Fitting a minibinder to a phosphocholine cytidylyltransferase family protein

How does a small helical protein grip a surface where oily and charged groups sit side by side? This site, on a bacterial protein of the phosphocholine cytidylyltransferase family, mixes methionine, proline and tyrosine with arginines, histidines and aspartates, many of them on loops. A binder has to cover the nonpolar parts without leaving the polar ones cut off from both water and a partner.

The target sequence: MRPRHAIILAAGMGTRLRPIGHHGPKGALVLHQRSIVEDSVQRLLHAGIERITLVTGYQADFYRSLADSMPAAINCVHNPEYADSGSMYSLYLAREQVDGDFLLLESDLIYEQRALSVVLEDPAENLLLLSGKTGAGDEVYVAADQEQRLLAMSKRRDELHGEIAGELVGISKISTGLFAAMCSHAGAHFRDRASLHLDYETDAMVAAGRNVPIYCVTIDDLLWSEIDDAAHYRRAVEIDRLIRNRDAAA

The starting minibinder, 68 residues long: NGSSGDWSPVEREAYALLSEAGGEDAREIVREIDRALVRNPDGRLTDEQAEAFVKALREAAERERRRR

Co-folded model of the target and the binder:
């Protein structure tokens, strides 16, 4: 079934963006007219998403105001541990909001519309969107088998064996079954390690993926960027312009 | 709603170094900075904290260069 729910992980402080003068949460960054999270929400609505959950943390009032201003059903779930927790803890806090399959997105992304179309139209229940090589820095490399099933992910290329299928974009289609496995792994980690640091992708998804098949789709020439630091920002300014040109031509 | 114009010189240096730092050491320093920012009543680094982070970031950058 095609998901109609999206969860955006939006708790991050954006501390590495302070040198370019950005003091708000990462999703509040403005490249052109609107914040990148507002652009992402608009793309999700255009793709047929009907309900959006924002997992907030740092300066959550920005996201609450955004939710109040939008015509869609947007709710916020607050992570009070945003300065001392990983992305899987933010996702874990949203577990009461999950009543079916959903799209999972990071808040610090710009991307072209076909990123959503390709993921939503793919028949796989559990799907990671990958891109070709970006050179952007802080890449998450993904290894997959000949059937494009996820084998491993790492921020360090030298930890991966086999063929690299691409770089993780941070847009995923997640079934309730995969989500339950991720939450089970995360709950054990939080209890056993006395730490809320766990990544949704390199930790929880890889662990769950051993038993629940997760597939990959790669768009080699995808226009997208993560924006987590000043170098990302400088690269993203041009990518954003190219995305907007493609939007206008469509 | 702090502006970068309000930062002390050493705070500004810490953030400049942070934006260029990479690797696992840099990620741990970001976590420490984030904790300090949340704990501090004005949401800013003290000069003492910023000085310590500048030192840590320079050491992390040196280690990362040697790994490459």
């Amino acid at each position: 079934m095609r998901p109609r729910h999206a969860i955006i992980l939006a708790a991050g402080m954006g501390t590495r963006l302070r040198p370019i003068g950005h003091h708000g949460p990462k999703g509040a960054l403005v490249l052109h007219q609107r914040s990148i999270v507002e652009d992402s929400v608009q793309r999700l609505l255009h793709a047929g998403i009907e309900r959006i959950t924002l997992v907030t943390g740092y300066q959550a009032d920005f996201y609450r105001s955004l939710a109040d201003s939008m015509p869609a059903a947007i709710n916020c779930v607050h992570n009070p541990e945003y300065a001392d927790s990983g992305s899987m803890y933010s996702l874990y806090l949203a577990r009461e909001q999950v009543d079916g399959d959903f799209l999972l997105l990071e808040s610090d992304l710009i991307y072209e519309q076909r990123a959503l179309s390709v993921v939503l139209e793919d028949p796989a229940e559990n799907l990671l969107l990958l891109s070709g090589k970006t050179g952007a820095g802080d890449e998450v490399y993904v290894a997959a088998d000949q059937e494009q099933r996820l084998l491993a992910m790492s921020k360090r290329r030298d930890e991966l064996h086999g063929e690299i299928a691409g770089e993780l974009v941070g847009i995923s289609k997640i079934s309730t079954g995969l989500f339950a496995a991720m939450c089970s792994h995360a709950g054990a980690h939080f209890r056993d390690r006395a730490s809320l640091h766990l990544d949704y992708e390199t930790d929880a998804m890889v662990a769950a993926g051993r038993n629940v098949p997760i597939y990959c789709v790669t768009i080699d020439d995808l226009l997208w960027s993560e924006i987590d630091d000043a170098a990302h920002y400088r690269r993203a300014v041009e990518i954003d312009r190219l995305i907007r040109n493609r939007d206008a031509a469509a | 709603n702090g502006s970068s114009g309000d930062w002390s010189p050493v705070e500004r240096e810490a953030y400049a170094l942070l934006s260029e730092a990479g690797g696992e050491d840099a990620r741990e320093i970001v976590r420490e900075i984030d904790r300090a920012l949340v704990r501090n009543p004005d949401g800013r680094l003290t000069d003492e904290q910023a000085e310590a982070f500048v030192k840590a970031l320079r050491e992390a950058a040196e280690r990362e260069r040697r790994r490459r």

All structures and binding effects here are computed, not measured. Each candidate makes one or two swaps in the incumbent, the best design so far, and those swaps carry forward only if the candidate takes its place.

What happens with V38L, in the binder's second helix? Prediction: the candidate is a poorer predicted binder. V38 nestles against target M13, Y82 and A83, whereas the leucine version cannot be placed on the target with confidence. Both side chains are nonpolar, so the likely trouble is shape, with leucine reaching farther than this spot allows. The starting design stays.

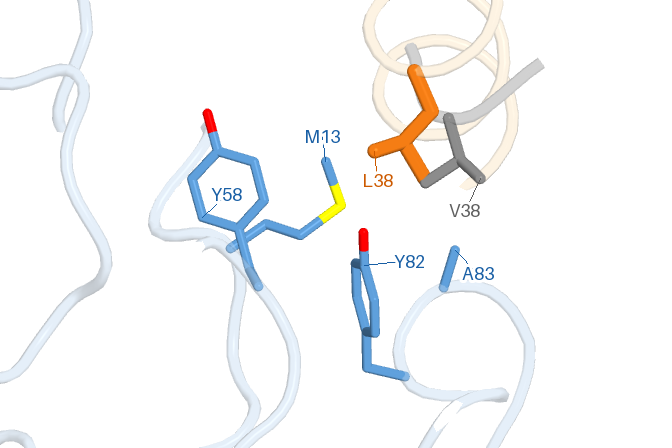
V38L beside target M13, Y58, Y82 and A83, with the old side chain in gray, the new one in orange and target residues in blue. Here and below, any dashes link polar atoms that lie close in one sampled model; only those that persist from model to model count as bonds in the text.

How does R35D in the second helix fare together with G43R in a loop? Prediction: the pair is expected to hurt binding. Binder R35 forms a salt bridge with target D84, while G43 only grazes target R18. The candidate has no reliable bound structure. Facing one aspartate with another plausibly turns attraction into repulsion, but the loop swap could also contribute. Neither is kept.

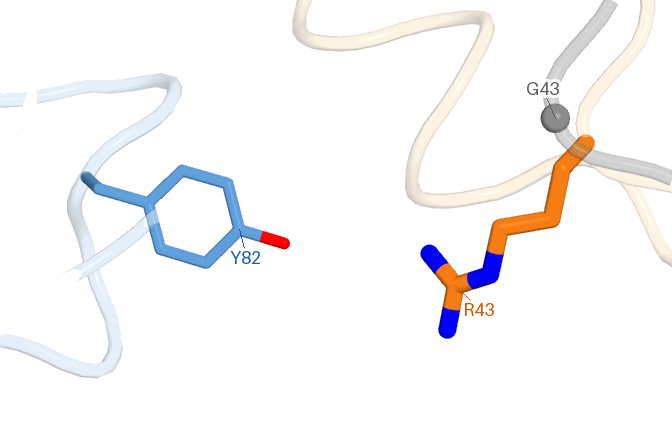
G43R near target Y82, with the variant laid onto the earlier design's pose.

What about G2D, in the binder's opening loop? Prediction: by the model, binding is about as likely as before. The backbone of G2 hydrogen-bonds to target H23, and aspartate keeps only a glancing contact there. That bond appears to contribute little, and the incumbent stays.

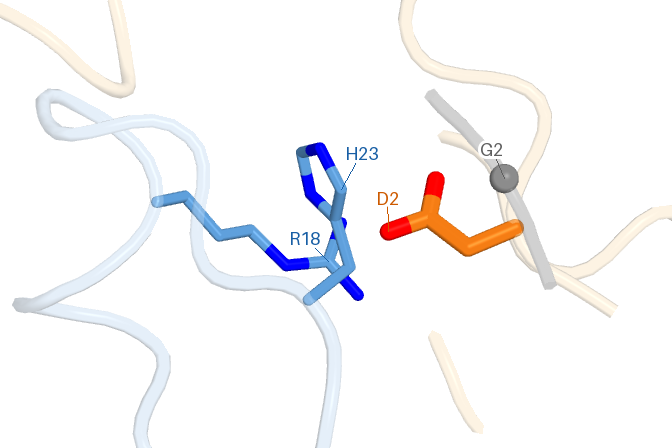
G2D with target R18 and H23.

What follows from combining Y15V in the first helix with L37N in the second? Prediction: this candidate is less likely to bind, by the model. Binder Y15 lies against target R18 and P19 and hydrogen-bonds to that arginine, while L37 rests on target M13 and R18. Valine lacks tyrosine's reach and hydroxyl, and asparagine makes an oily contact polar. With no dependable complex to inspect, either could be responsible, and both are dropped.

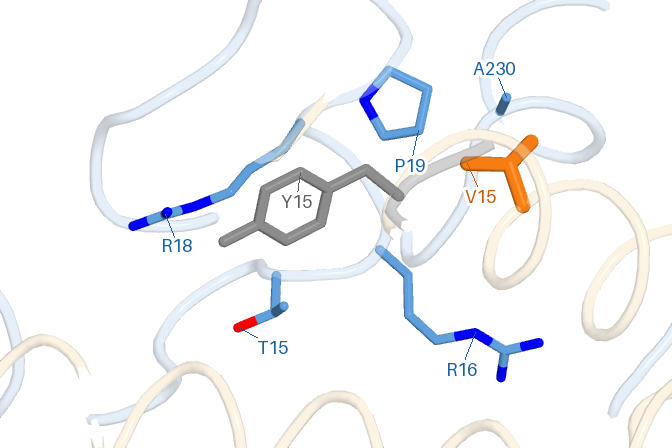
Y15V among target T15, R16, R18, P19 and A230, with the variant laid onto the earlier design's pose.

How does L37Y do alone? Prediction: the swap is predicted to diminish binding. Leucine fits against target M13 and R18, but with tyrosine the model settles on no convincing arrangement. A rigid, hydroxyl-tipped ring may be too bulky for that space, and the incumbent keeps L37.

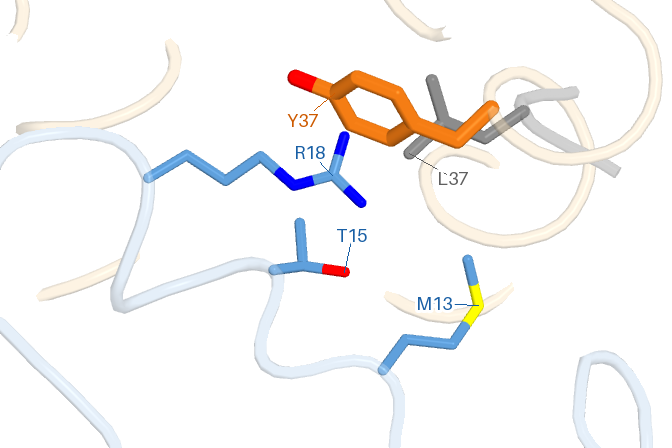
L37Y beside target M13, T15 and R18.

What does Y15W do in the first helix? Prediction: expected binding is essentially unchanged. Tryptophan gives up the hydrogen bond to target R18 and the contact with target P19, and lies against target T15 and R18. A broad aromatic face may matter more here than the particular hydrogen bond. With no gain, Y15 remains.

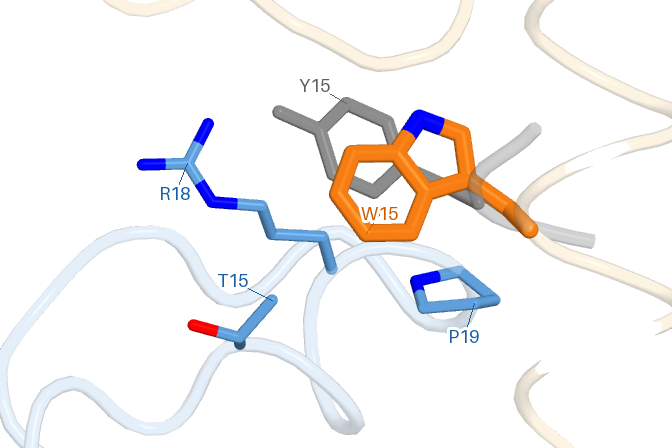
Y15W with target T15, R18 and P19.

What if the opening loop takes both S4F and W7E? Prediction: the pair is predicted to boost binding greatly. Binder S4 only brushes target H23, whereas F4 presses against it. W7 leans on target R18 and H23, and its replacement, E7, both touches and hydrogen-bonds to that histidine. Elsewhere, binder G2 loses its backbone bond to target H23, and binder R27 no longer sits near the like charge of target K155.

Histidine can take both an aromatic neighbor and a polar partner, which may explain the gain, though the credit cannot be divided between the swaps. This candidate becomes the incumbent.

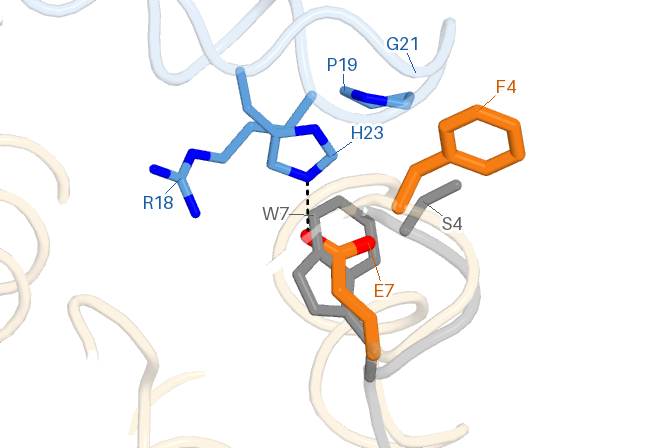
W7E and S4F near target R18, P19, G21 and H23.

Where does R35N lead? Prediction: it gives a poorer predicted binder. The arginine's salt bridge to target D84 disappears, and the shorter, neutral asparagine scarcely reaches target A83 and D84. This lone swap suggests that the charge pair matters, in line with the earlier candidate containing R35D. R35 is retained.

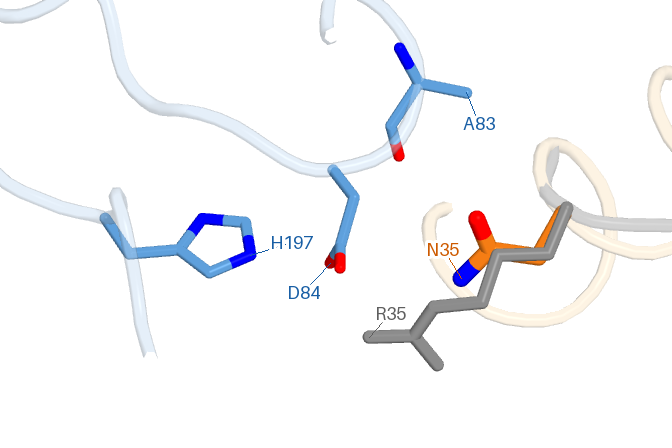
R35N with target A83, D84 and H197.

What comes of the loop swaps E7P and G22K together? Prediction: they are expected neither to help nor to hurt overall. Proline still touches target H23 but loses glutamate's hydrogen bond, and binder position 22 has no steady partner as either glycine or lysine. Binder F4 also slips off target H23, while binder L18 gains a backbone hydrogen bond to target R16. Gains and losses may cancel, and the incumbent is unchanged.

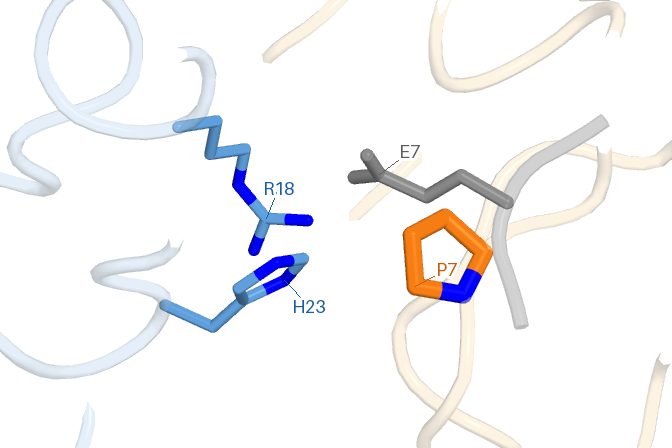
E7P beside target R18 and H23.

How does the first helix respond to A16G? Prediction: the design is about equally likely to bind, by the model. Alanine and glycine both just skim target P19, so the methyl group seems to add little to the interface. Binder R27 comes near target K155 again, without an evident net cost. A16 stays.

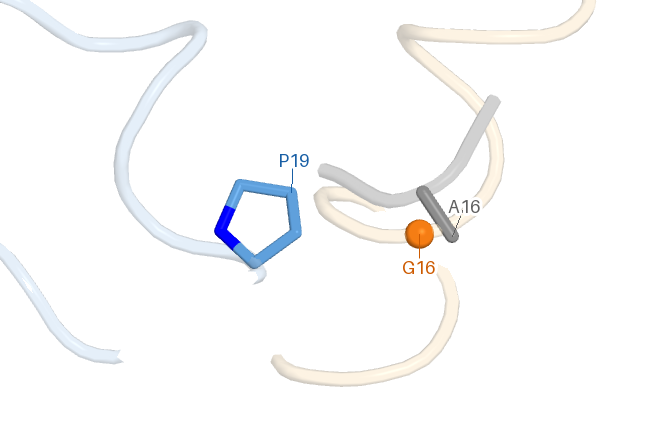
A16G next to target P19.

What about R31L with V38E, both in the second helix? Prediction: this is a far poorer predicted binder. In the incumbent, R31 rests against target H197, and V38 sits among target M13, Y82 and A83. The candidate yields no trustworthy placement. Pushing a carboxylate into that largely nonpolar patch is a likely cost, although the effect of R31L is not separated from it. Both swaps are discarded.

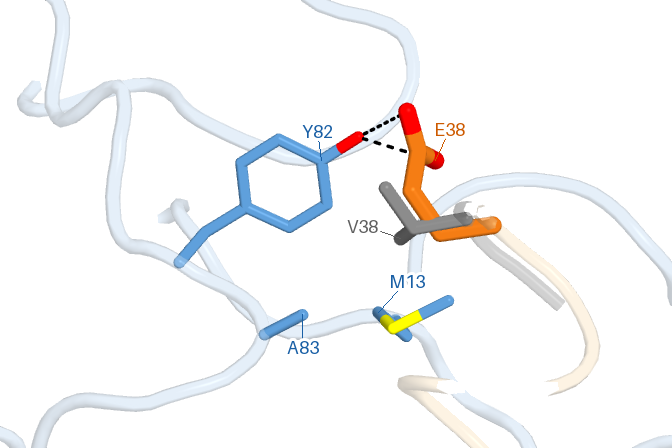
V38E with target M13, Y82 and A83.

What is the effect of L37E? Prediction: it is expected to hurt binding severely. Leucine covers target M13 and R18, and the glutamate version cannot be positioned reliably. An acid near arginine might look attractive, but arginine also has a hydrocarbon stem, and the neighboring methionine offers a charge no compensation. Taken with L37Y, this suggests a need for a nonpolar side chain of moderate size. Leucine stays.

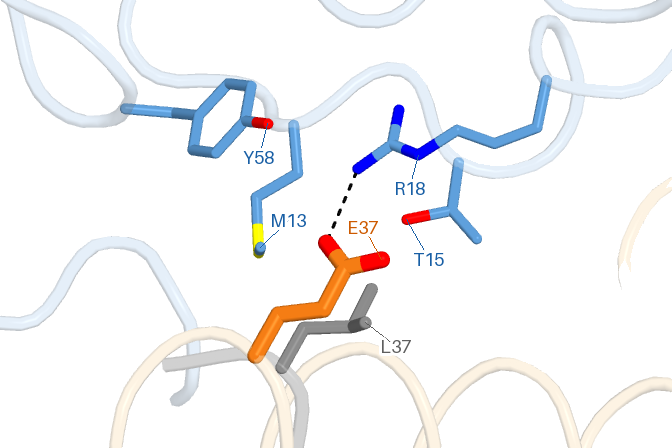
L37E among target M13, T15, R18 and Y58.

How does G2N compare with the incumbent? Prediction: modelled binding holds level. Neither glycine nor asparagine makes a lasting target contact in this design. As with G2D, the position appears peripheral, and the swap is not adopted.

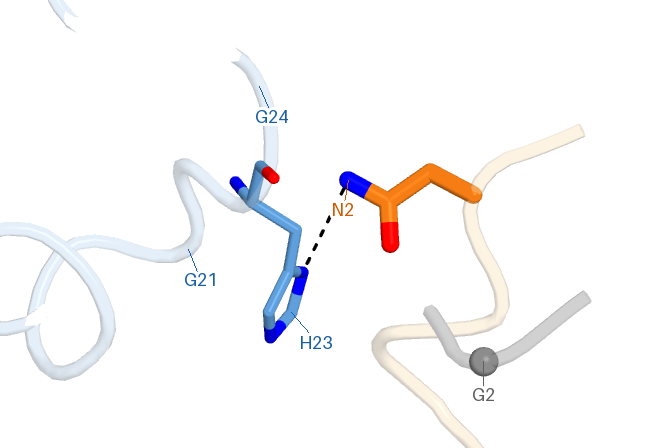
G2N near target G21, H23 and G24, with the old binder laid onto the new pose.

What does G22K do by itself? Prediction: the candidate is more likely to bind, by the model. Where glycine has no steady contact, lysine forms salt bridges with target D138 and D229, despite approaching the positive target R16. Binder S19 also gains hydrogen bonds to the backbone of target R16 and A230 and settles against target P19, while binder E7 loses its close packing with target H23.

The new polar contacts plausibly outweigh the repulsion. The same lysine finds no partner when it accompanies E7P, a reminder that a swap's contacts depend on its setting. G22K joins the incumbent.

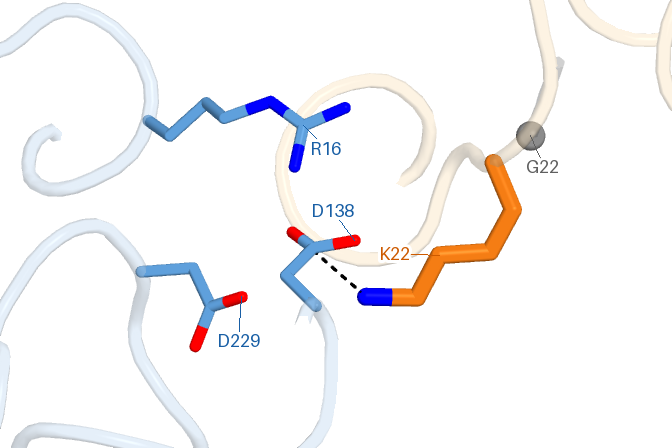
G22K with target R16, D138 and D229.

What happens when R35K accompanies L37Y? Prediction: the combination is predicted to diminish binding sharply. The incumbent's R35 pairs with target D84 and its L37 meets target M13 and R18, but no credible complex emerges for the candidate. L37Y is already unfavorable alone in an earlier design. Lysine keeps the positive charge with a different reach and geometry, and its share of the loss is unknown. Neither swap carries forward.

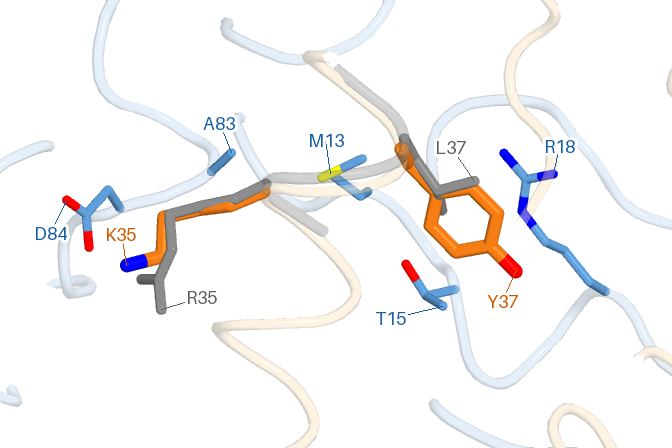
L37Y and R35K with target M13, T15, R18, A83 and D84.

How do N1G at the chain's tip and R27E in the second helix fare? Prediction: the result is a comparable predicted binder. Position 1 loses a faint touch on target H23. Binder R27 sits near target K155 and forms a salt bridge with target D199, while E27 pairs with target R16 instead. Binder E7 gains a salt bridge to target R18, but F4 loses its contact with target H23, and S19 loses its bond to target R16 and its contact with target P19. The exchange looks roughly even, and the incumbent stands.

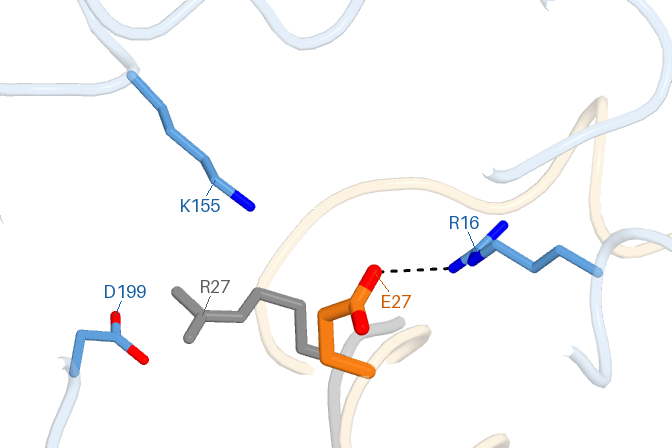
R27E with target R16, K155 and D199.

What about V30E, also in the second helix? Prediction: the swap is expected to help binding. Valine hardly reaches target R16, whereas glutamate lies along it and forms a salt bridge. Binder S19 and R27 also close in on that arginine, the latter bringing a like charge. Binder A21 loses its backbone bond to target R16, and binder K22 moves away from that arginine while losing its bridge to target D229.

Glutamate seems to offer both the length and the charge to engage target R16 from here. The candidate becomes the incumbent.

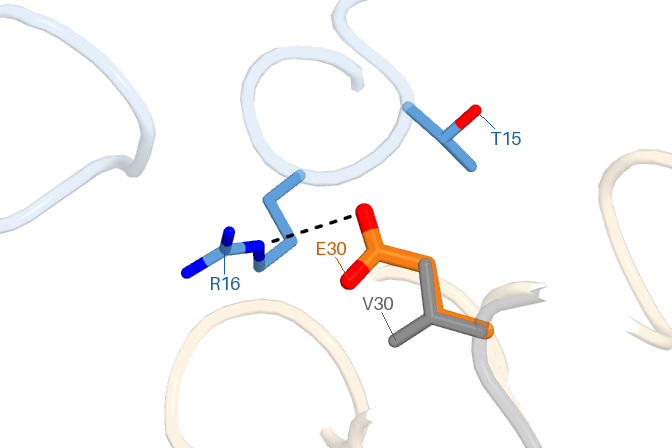
V30E beside target T15 and R16.

What does E7L do in the opening loop? Prediction: the design is much less likely to bind, by the model. Glutamate touches and hydrogen-bonds to target H23, while leucine only skirts target R18, P19 and H23. The changes spread: binder Y15 loses its hydrogen bond to target R18, L18 its contact with target T15, and S19 its bond to the backbone of target R16. New links from binder G43 to target R18 and binder E64 to target R156 apparently do not compensate.

Since the candidate containing E7P loses the histidine bond at no net cost, the wider rearrangement may matter as much as that bond. E7 stays.

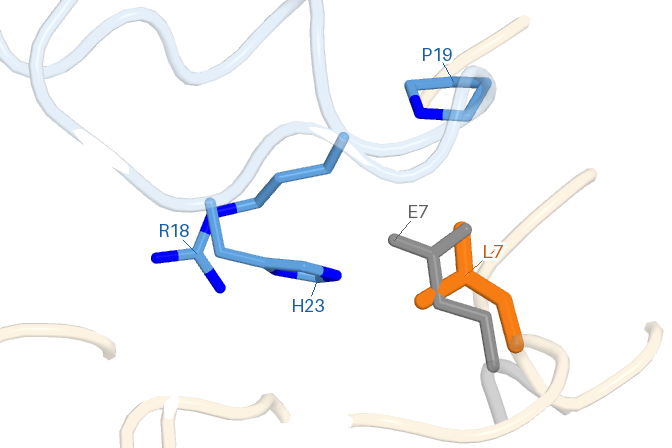
E7L near target R18, P19 and H23, with the old binder laid onto the new pose.

The best design in the series carries S4F, W7E, G22K and V30E. It is a far better predicted binder than the start, and its interface is modelled with confidence.

Its sequence: NGSFGDESPVEREAYALLSEAKGEDAREIEREIDRALVRNPDGRLTDEQAEAFVKALREAAERERRRR

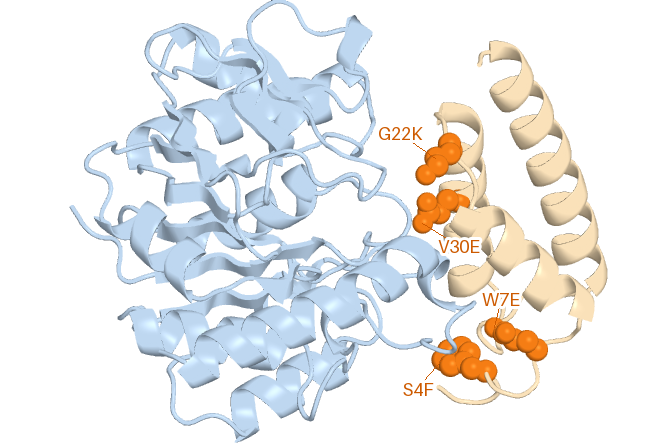
The whole final complex, with the target in pale blue, the binder in pale orange and side chains that differ from the start as orange spheres.

For this target, the predictions favor a closely fitted nonpolar patch with polar partners around it. Binder L37 and V38 cover target M13 and its neighbors, and every candidate that alters either fares worse. On the first helix, an aromatic side chain at position 15, tyrosine or tryptophan, lies against target R18. Binder L18 and D34 both meet target T15, and R31 meets target H197, though none of these is tested alone.

Around that patch, the favored binder has arginine at 35 for target D84 and glutamate at 30 for target R16, with F4 and E7 together engaging target H23. Lysine at 22 is predicted to help, although its salt bridges are not among the final design's main contacts; the hydrogen bonds from binder S19 that arrive with it do persist. Binder positions 1, 2 and 16 appear tolerant of the swaps tried. The predictions argue against extra bulk or charge at 37 and 38, removing the positive charge at 35, and trading the glutamate at 7 for leucine.